Mutating a minibinder against an Escherichia DUF3969 family protein

On this largely helical face of a DUF3969 family protein from Escherichia, greasy side chains lie among carboxylates, amides and a lysine. Covering nonpolar surface is favorable, but stripping water from its polar neighbors is costly, and a binder has to balance the two.

The target sequence: MENIMQLVCTIDNKYMDKFMAILLSGVLHSLKEGTITIDESELLVFRPFISRLLHKNDCDKELIEIIDLGCDLENIESLVPEYLDDAIKNLIIKTSDFTYAIKDSYPLSNKMEHAVSFMFRD

The starting minibinder, 76 residues long: MTEKEEVRKELYEEVKEMLPKLKLESAKLIIEAQVRGEVKRRGEKLSEEELKELIDIYKEAVKEIYEELEKEEEKS

Predicted complex (target, then binder):
Amino acid sequence: MENIMQLVCTIDNKYMDKFMAILLSGVLHSLKEGTITIDESELLVFRPFISRLLHKNDCDKELIEIIDLGCDLENIESLVPEYLDDAIKNLIIKTSDFTYAIKDSYPLSNKMEHAVSFMFRD
Amino acid sequence: MTEKEEVRKELYEEVKEMLPKLKLESAKLIIEAQVRGEVKRRGEKLSEEELKELIDIYKEAVKEIYEELEKEEEKS
């Protein structure tokens, strides 16, 4: 029976805004390029539970708004697909602006070393 | 004739198509993207503040149209 390798991210709450902004940028650009589907983006980040969790932990309201808008992409694709590209493009702009606005906040420190790790389980 | 009234007339039919399908914040997201694209396409030289102000006018028009259409549904 093979071991299952899992990628684990451990991020301090105070760095969460910046980490999530980076993750969102990657996901949104992948959606724009057509290399992932909206269903895949929902598995990664665009879930209402993620939004509620970030809100509960006092993350930035702009970050939470971007995630909430991303959660509506499925409805845009299903009901008004002609507007989907516009929505994705604007979310990329909002995420880029947010990331830039916080670029000097929460500078990396020794506490943020090795945020990404791997563990194995059966 | 005000800038807001011209924007509202421009947007009414487009927003009317969105309302039964999208929540207000998603409609605002789409309209903002369209305004940014049109400004770029026309080559308009707007400062960041001027662009934000223009976008806010459009977003407010979207909100007002949504509110108006919701009132019409309550009457029926």

All structures and outcomes here are computed, and none comes from a binding measurement. Each mutant is built on, and compared with, the best design so far, the working design. Mutations are always in the binder, and their contact partners are always in the target.

The first mutant is A33S, in helix 2. The starting design has no reliable placement on the target, so the alanine has no assignable partners. The predicted effect is about neutral, and the mutation is not kept. The serine hydrogen-bonds to target D86, apparently too little to matter here.

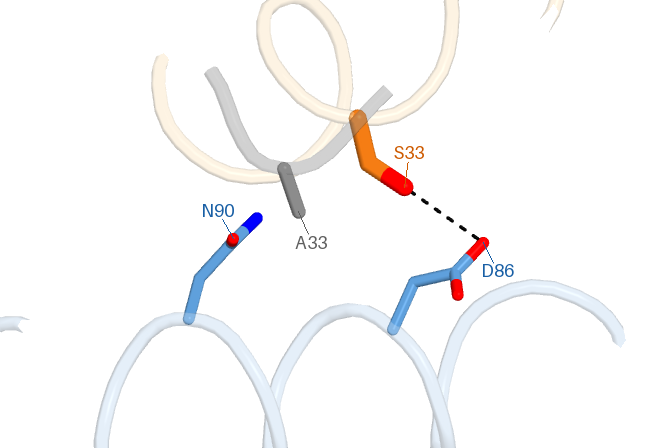
A33S beside target D86 and N90, with the old side chain gray, the new one orange and target residues blue. Dashes in these pictures mark polar contacts in a single prediction; a bond that most other predictions lack is treated as absent in the text.

K21W/S26N/I30N changes one residue in helix 1 and two in helix 2, again with no known contacts. It is predicted to destabilize the complex. The binder's position stays uncertain, leaving no structural explanation.

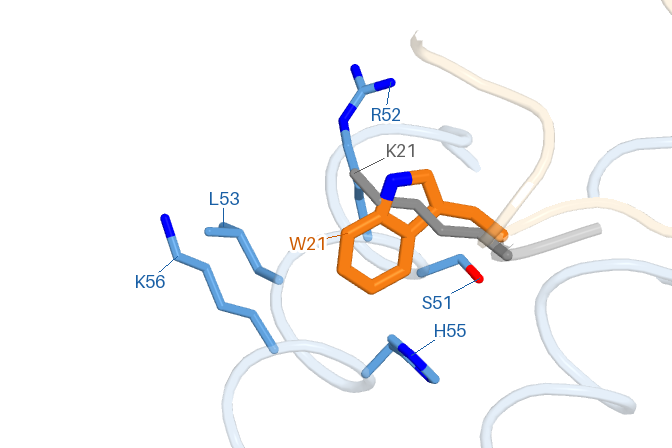
K21W near target S51, R52, L53, H55 and K56, with the old binder laid onto the new pose.

M18E/K23L puts an acid in helix 1 and a leucine in the following loop, replacing residues without defined partners. The predicted effect is negative. No trustworthy pose emerges to show why.

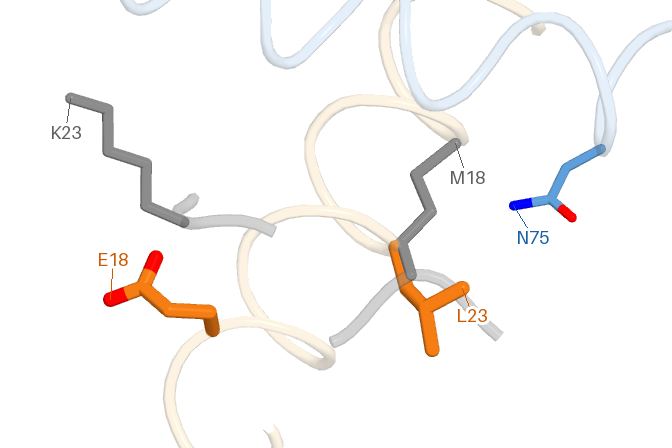
M18E/K23L and target N75, with the old binder superimposed on the new pose.

L29W enlarges a helix 2 leucine whose contacts are likewise undefined. This is predicted to destabilize the complex. With the docking unresolved, we cannot tell whether the indole's bulk is responsible.

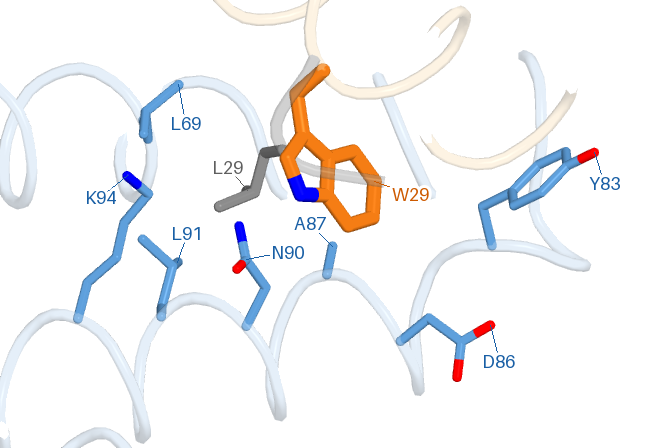
L29W with target L69, Y83, A87, N90 and L91.

M18K replaces the still unplaced methionine with lysine. The predicted effect is positive, and this becomes the working design. The binder now settles into a defined pose, with K18 against target Y83. Lysine's methylenes can lie on an aromatic ring, and its charge probably suits this acidic neighborhood. That would fit the earlier result with glutamate, although K23L accompanied it.

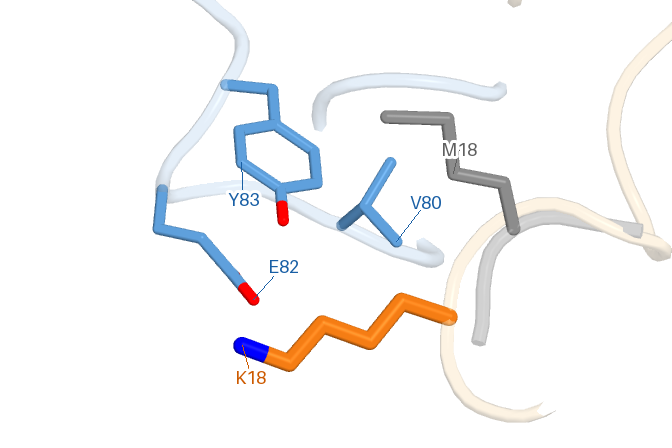
M18K with target V80, E82 and Y83.

L29A trims a leucine that, in this pose, touches target L69, A87, N90 and L91. The truncation is predicted to destabilize the complex. Alanine keeps L69 and N90, including a backbone hydrogen bond to the latter, but cannot reach A87 or L91. It probably leaves a nonpolar hollow underfilled.

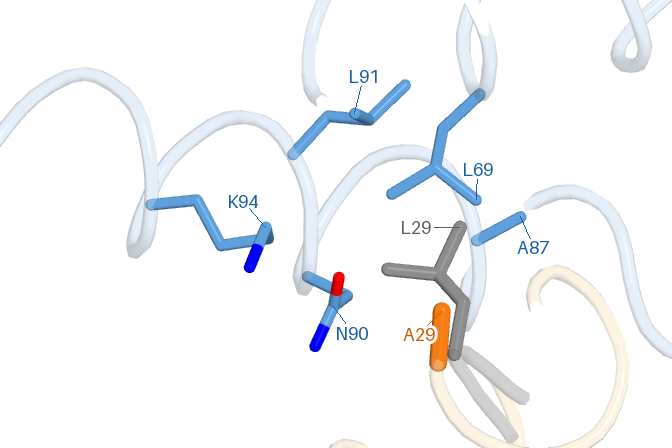
L29A among target L69, A87, N90, L91 and K94.

L29F/A33S/Q34G alters that leucine along with A33, which rests on target D86 and N90, and Q34, which rests on Y83. The combination is predicted to stabilize the complex greatly, and all three mutations are carried forward. F29 retains the leucine's packing partners and adds I76 and K94, S33 hydrogen-bonds to N90, and G34 only grazes the target. Binder E32 gains a salt bridge to K94 and R36 a hydrogen bond to N90, while K18 and L19 leave Y83. Better filling of the hollow is a plausible cause, but the contributions cannot be separated.

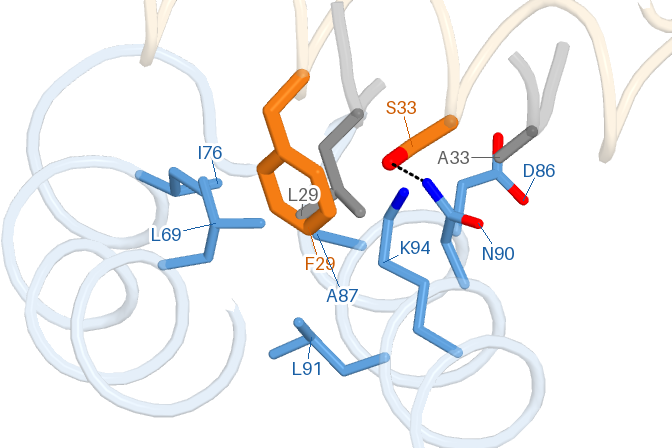
L29F and A33S with target L69, I76, D86, A87, N90, L91 and K94.

L19Y/F29S/S33R replaces a leucine lying on target V80, the phenylalanine in the hollow and the serine bonded to N90. The predicted effect is strongly negative. The binder no longer docks convincingly. Losing the ring is an obvious suspect, though either larger side chain could also interfere.

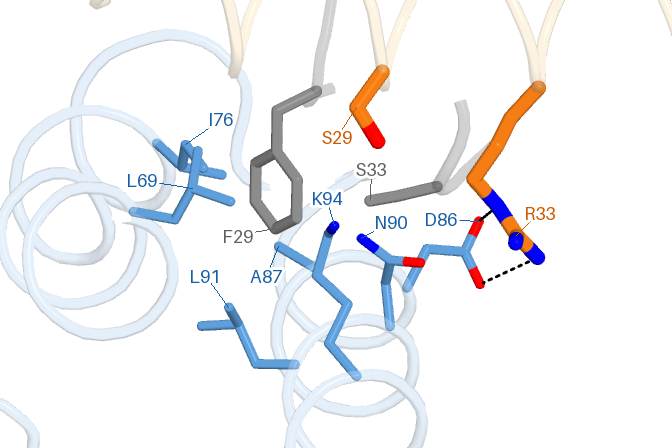
F29S and S33R with target L69, I76, D86, N90 and L91.

S26T/S33G/R36E changes residues that all make hydrogen bonds, S26 to target D72 and the others to N90. It is predicted to destabilize the complex severely. T26 keeps its bond and packs against D72 and I76, but both bonds to N90 disappear, and binder F29 loses I76. Weaker pairing with N90 may explain part of the decline.

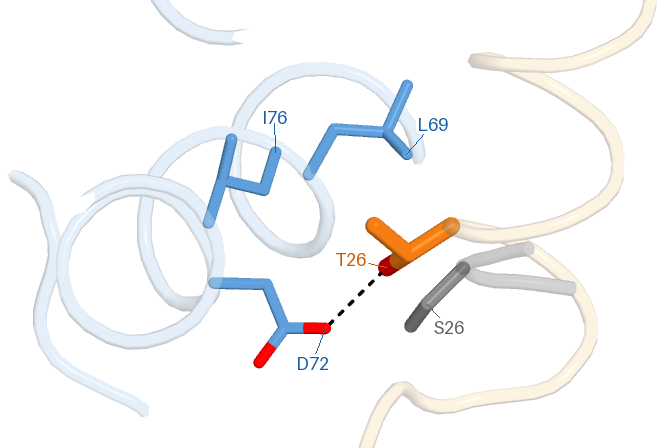
S26T beside target L69, D72 and I76.

In L22F/S33I, a loop leucine touching target L79 and the serine beside D86 and N90 both become larger hydrophobes. A large negative effect is predicted. F22 spreads across D72, N75, I76 and L79, and I33 meets Y83, D86 and A87. However, the serine's hydrogen bond goes, as do binder E14's bond to Y83 and K18's salt bridge to E82. Covering carboxylates with hydrocarbon is probably a poor exchange for those polar pairs.

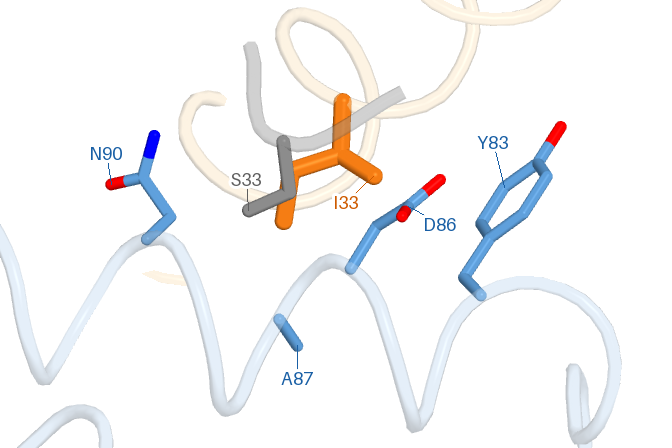
S33I with target Y83, D86, A87 and N90.

K21M/I30Y replaces a lysine that just brushes target L79 and an isoleucine seated on I76 and Y83. The pair is predicted to destabilize the complex markedly. M21 contacts N75 and L79, while Y30 reaches D72, L73, I76 and A87 and hydrogen-bonds to the backbone of L69. Binder F29 loses I76 and A87, suggesting that the tyrosine competes with its neighbor for the same surface.

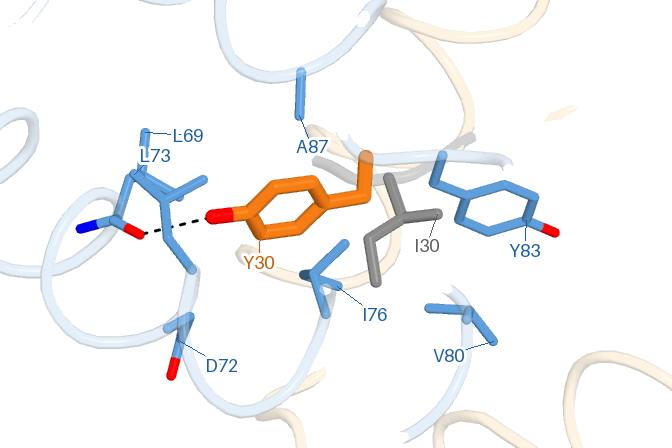
I30Y among target L69, D72, L73, I76, Y83 and A87.

L19I/S33E changes the leucine on target V80 and the serine bonded to N90. Here the predicted effect is sharply negative. The pose shifts, I19 has no lasting partner, and binder F29 comes off L69 and I76. E33 lies against Y83 and close to D86, so repulsion between carboxylates is a likely contributor.

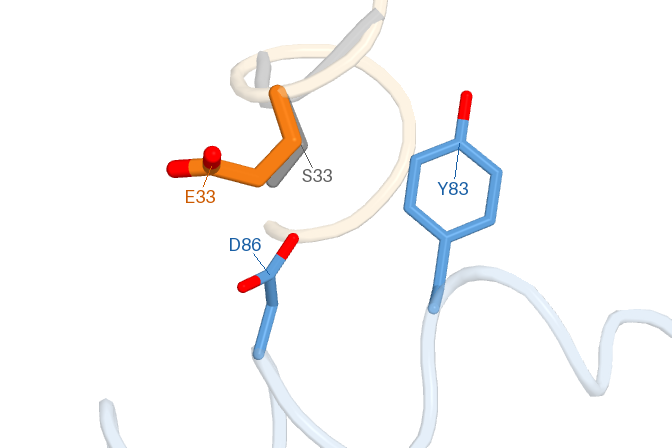
S33E near target Y83 and D86, with the old binder overlaid on the new pose.

S33G, by itself, removes the side chain that touches target D86 and bonds to N90. It is predicted to destabilize the complex. Glycine hardly reaches either residue, binder F29 loses I76 and K94, and the salt bridge from E32 to K94 opens. Serine seems to support the surrounding interface, through its hydroxyl or because glycine makes the helix more flexible.

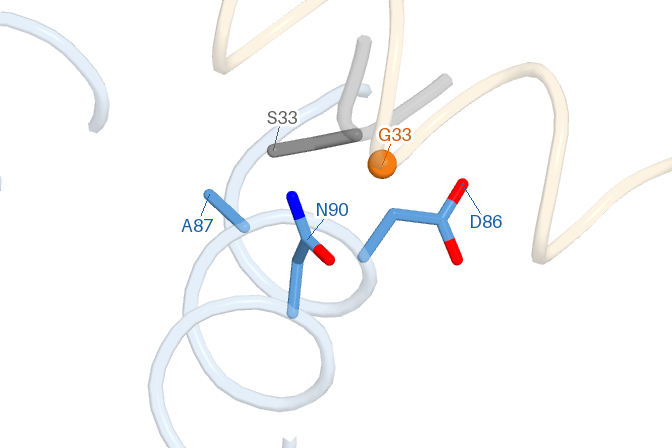
S33G beside target D86, A87 and N90.

E14L/P20G alters helix 1, where the glutamate packs against and hydrogen-bonds to target Y83, and the proline has no consistent partner. This mutant is predicted to stabilize the complex and becomes the working design. L14 stays on Y83, and G20 makes no steady contact. Binder L22 gains N75 and I30 gains V80, while R36 releases N90. Leucine may suit the ring better than an acid does in these acidic surroundings, or removing proline may relax the helix; neither is tested alone.

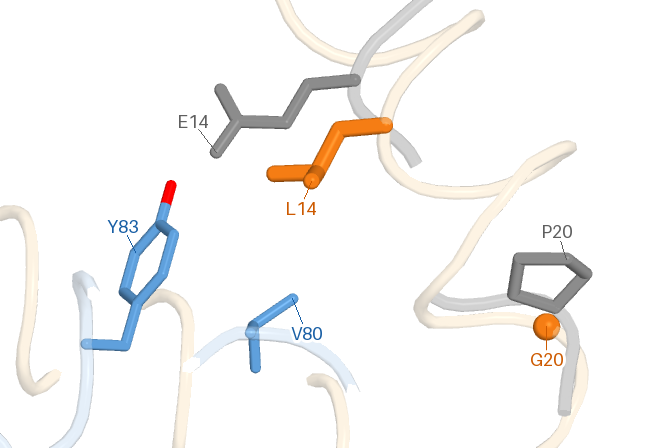
E14L/P20G with target V80 and Y83.

K18W/K21Y/I30A replaces the lysine that touches target V80 and pairs with E82, the lysine on L79, and the isoleucine spanning I76, V80 and Y83. The predicted effect is large and negative. W18 lies on L79 and V80 without the salt bridge, Y21 keeps L79 and adds a backbone hydrogen bond to N75, and A30 reaches only I76. The added rings apparently cannot repay the lost charge pairing and central packing.

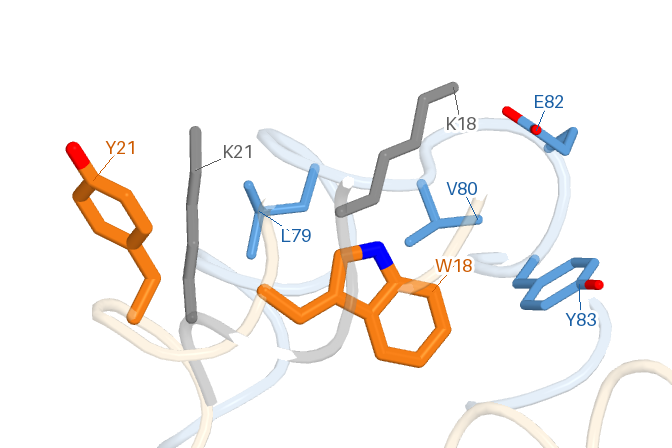
K18W and K21Y with target L79, V80, E82 and Y83.

E32K reverses the charge of the glutamate paired with target K94. This single mutation is predicted to destabilize the complex greatly. K32 finds no stable partner, binder F29 loses K94, and L19 and I30 lose V80. The salt bridge probably holds K94 against the phenylalanine and helps seat the whole helix, which a second positive charge cannot do.

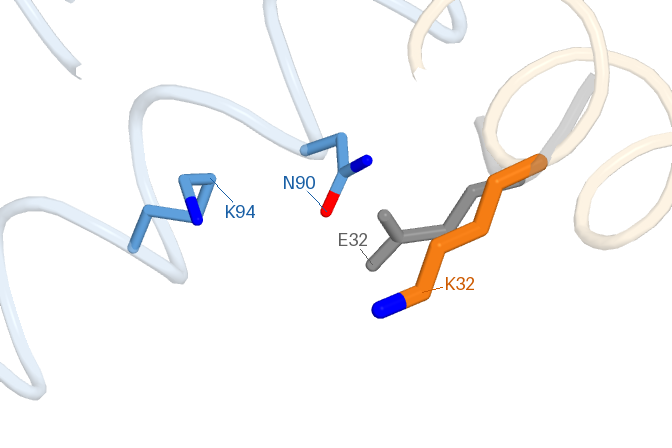
E32K beside target N90 and K94.

The best design overall is therefore E14L/M18K/P20G/L29F/A33S/Q34G. Its interface is confidently modelled, and the predicted effect relative to the start is strongly positive.

Its sequence: MTEKEEVRKELYELVKEKLGKLKLESAKFIIESGVRGEVKRRGEKLSEEELKELIDIYKEAVKEIYEELEKEEEKS

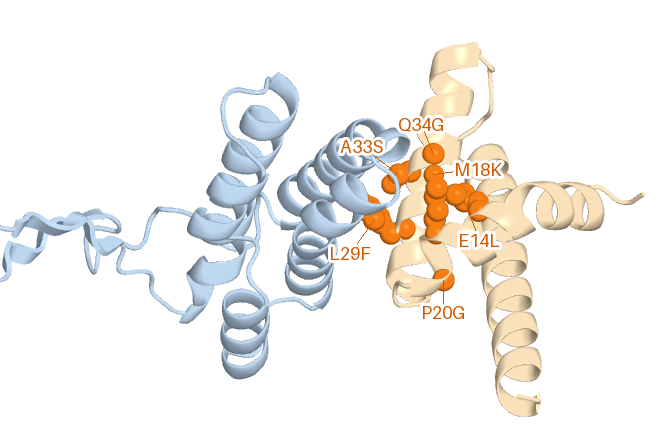
The final complex, with the target pale blue, the binder pale orange and side chains that differ from the start as orange spheres.

The predictions favor a nonpolar center on binder helix 2, with phenylalanine at 29 against target L69, I76, A87 and L91, and isoleucine at 30 across I76, V80 and Y83. Binder L14, L19, K21 and L22 extend the packing over target Y83, V80, L79 and N75. Around this, they favor matched polar partners: an acid at 32 for target K94, lysine at 18 for E82, and a small hydroxyl at 33 for N90. Binder S26 pairs with target D72, and R41, never varied, with D86.

The clearest things to avoid, judging from single mutations, are a positive charge at 32, alanine at 29 and glycine at 33; tryptophan at 29 also fares poorly in the starting design. Combined mutants argue, less directly, against bulky or acidic residues at 18 and 33, and against tyrosine or alanine at 30. Extra contact is not predicted to help when it displaces F29 or sacrifices the polar pairs around it.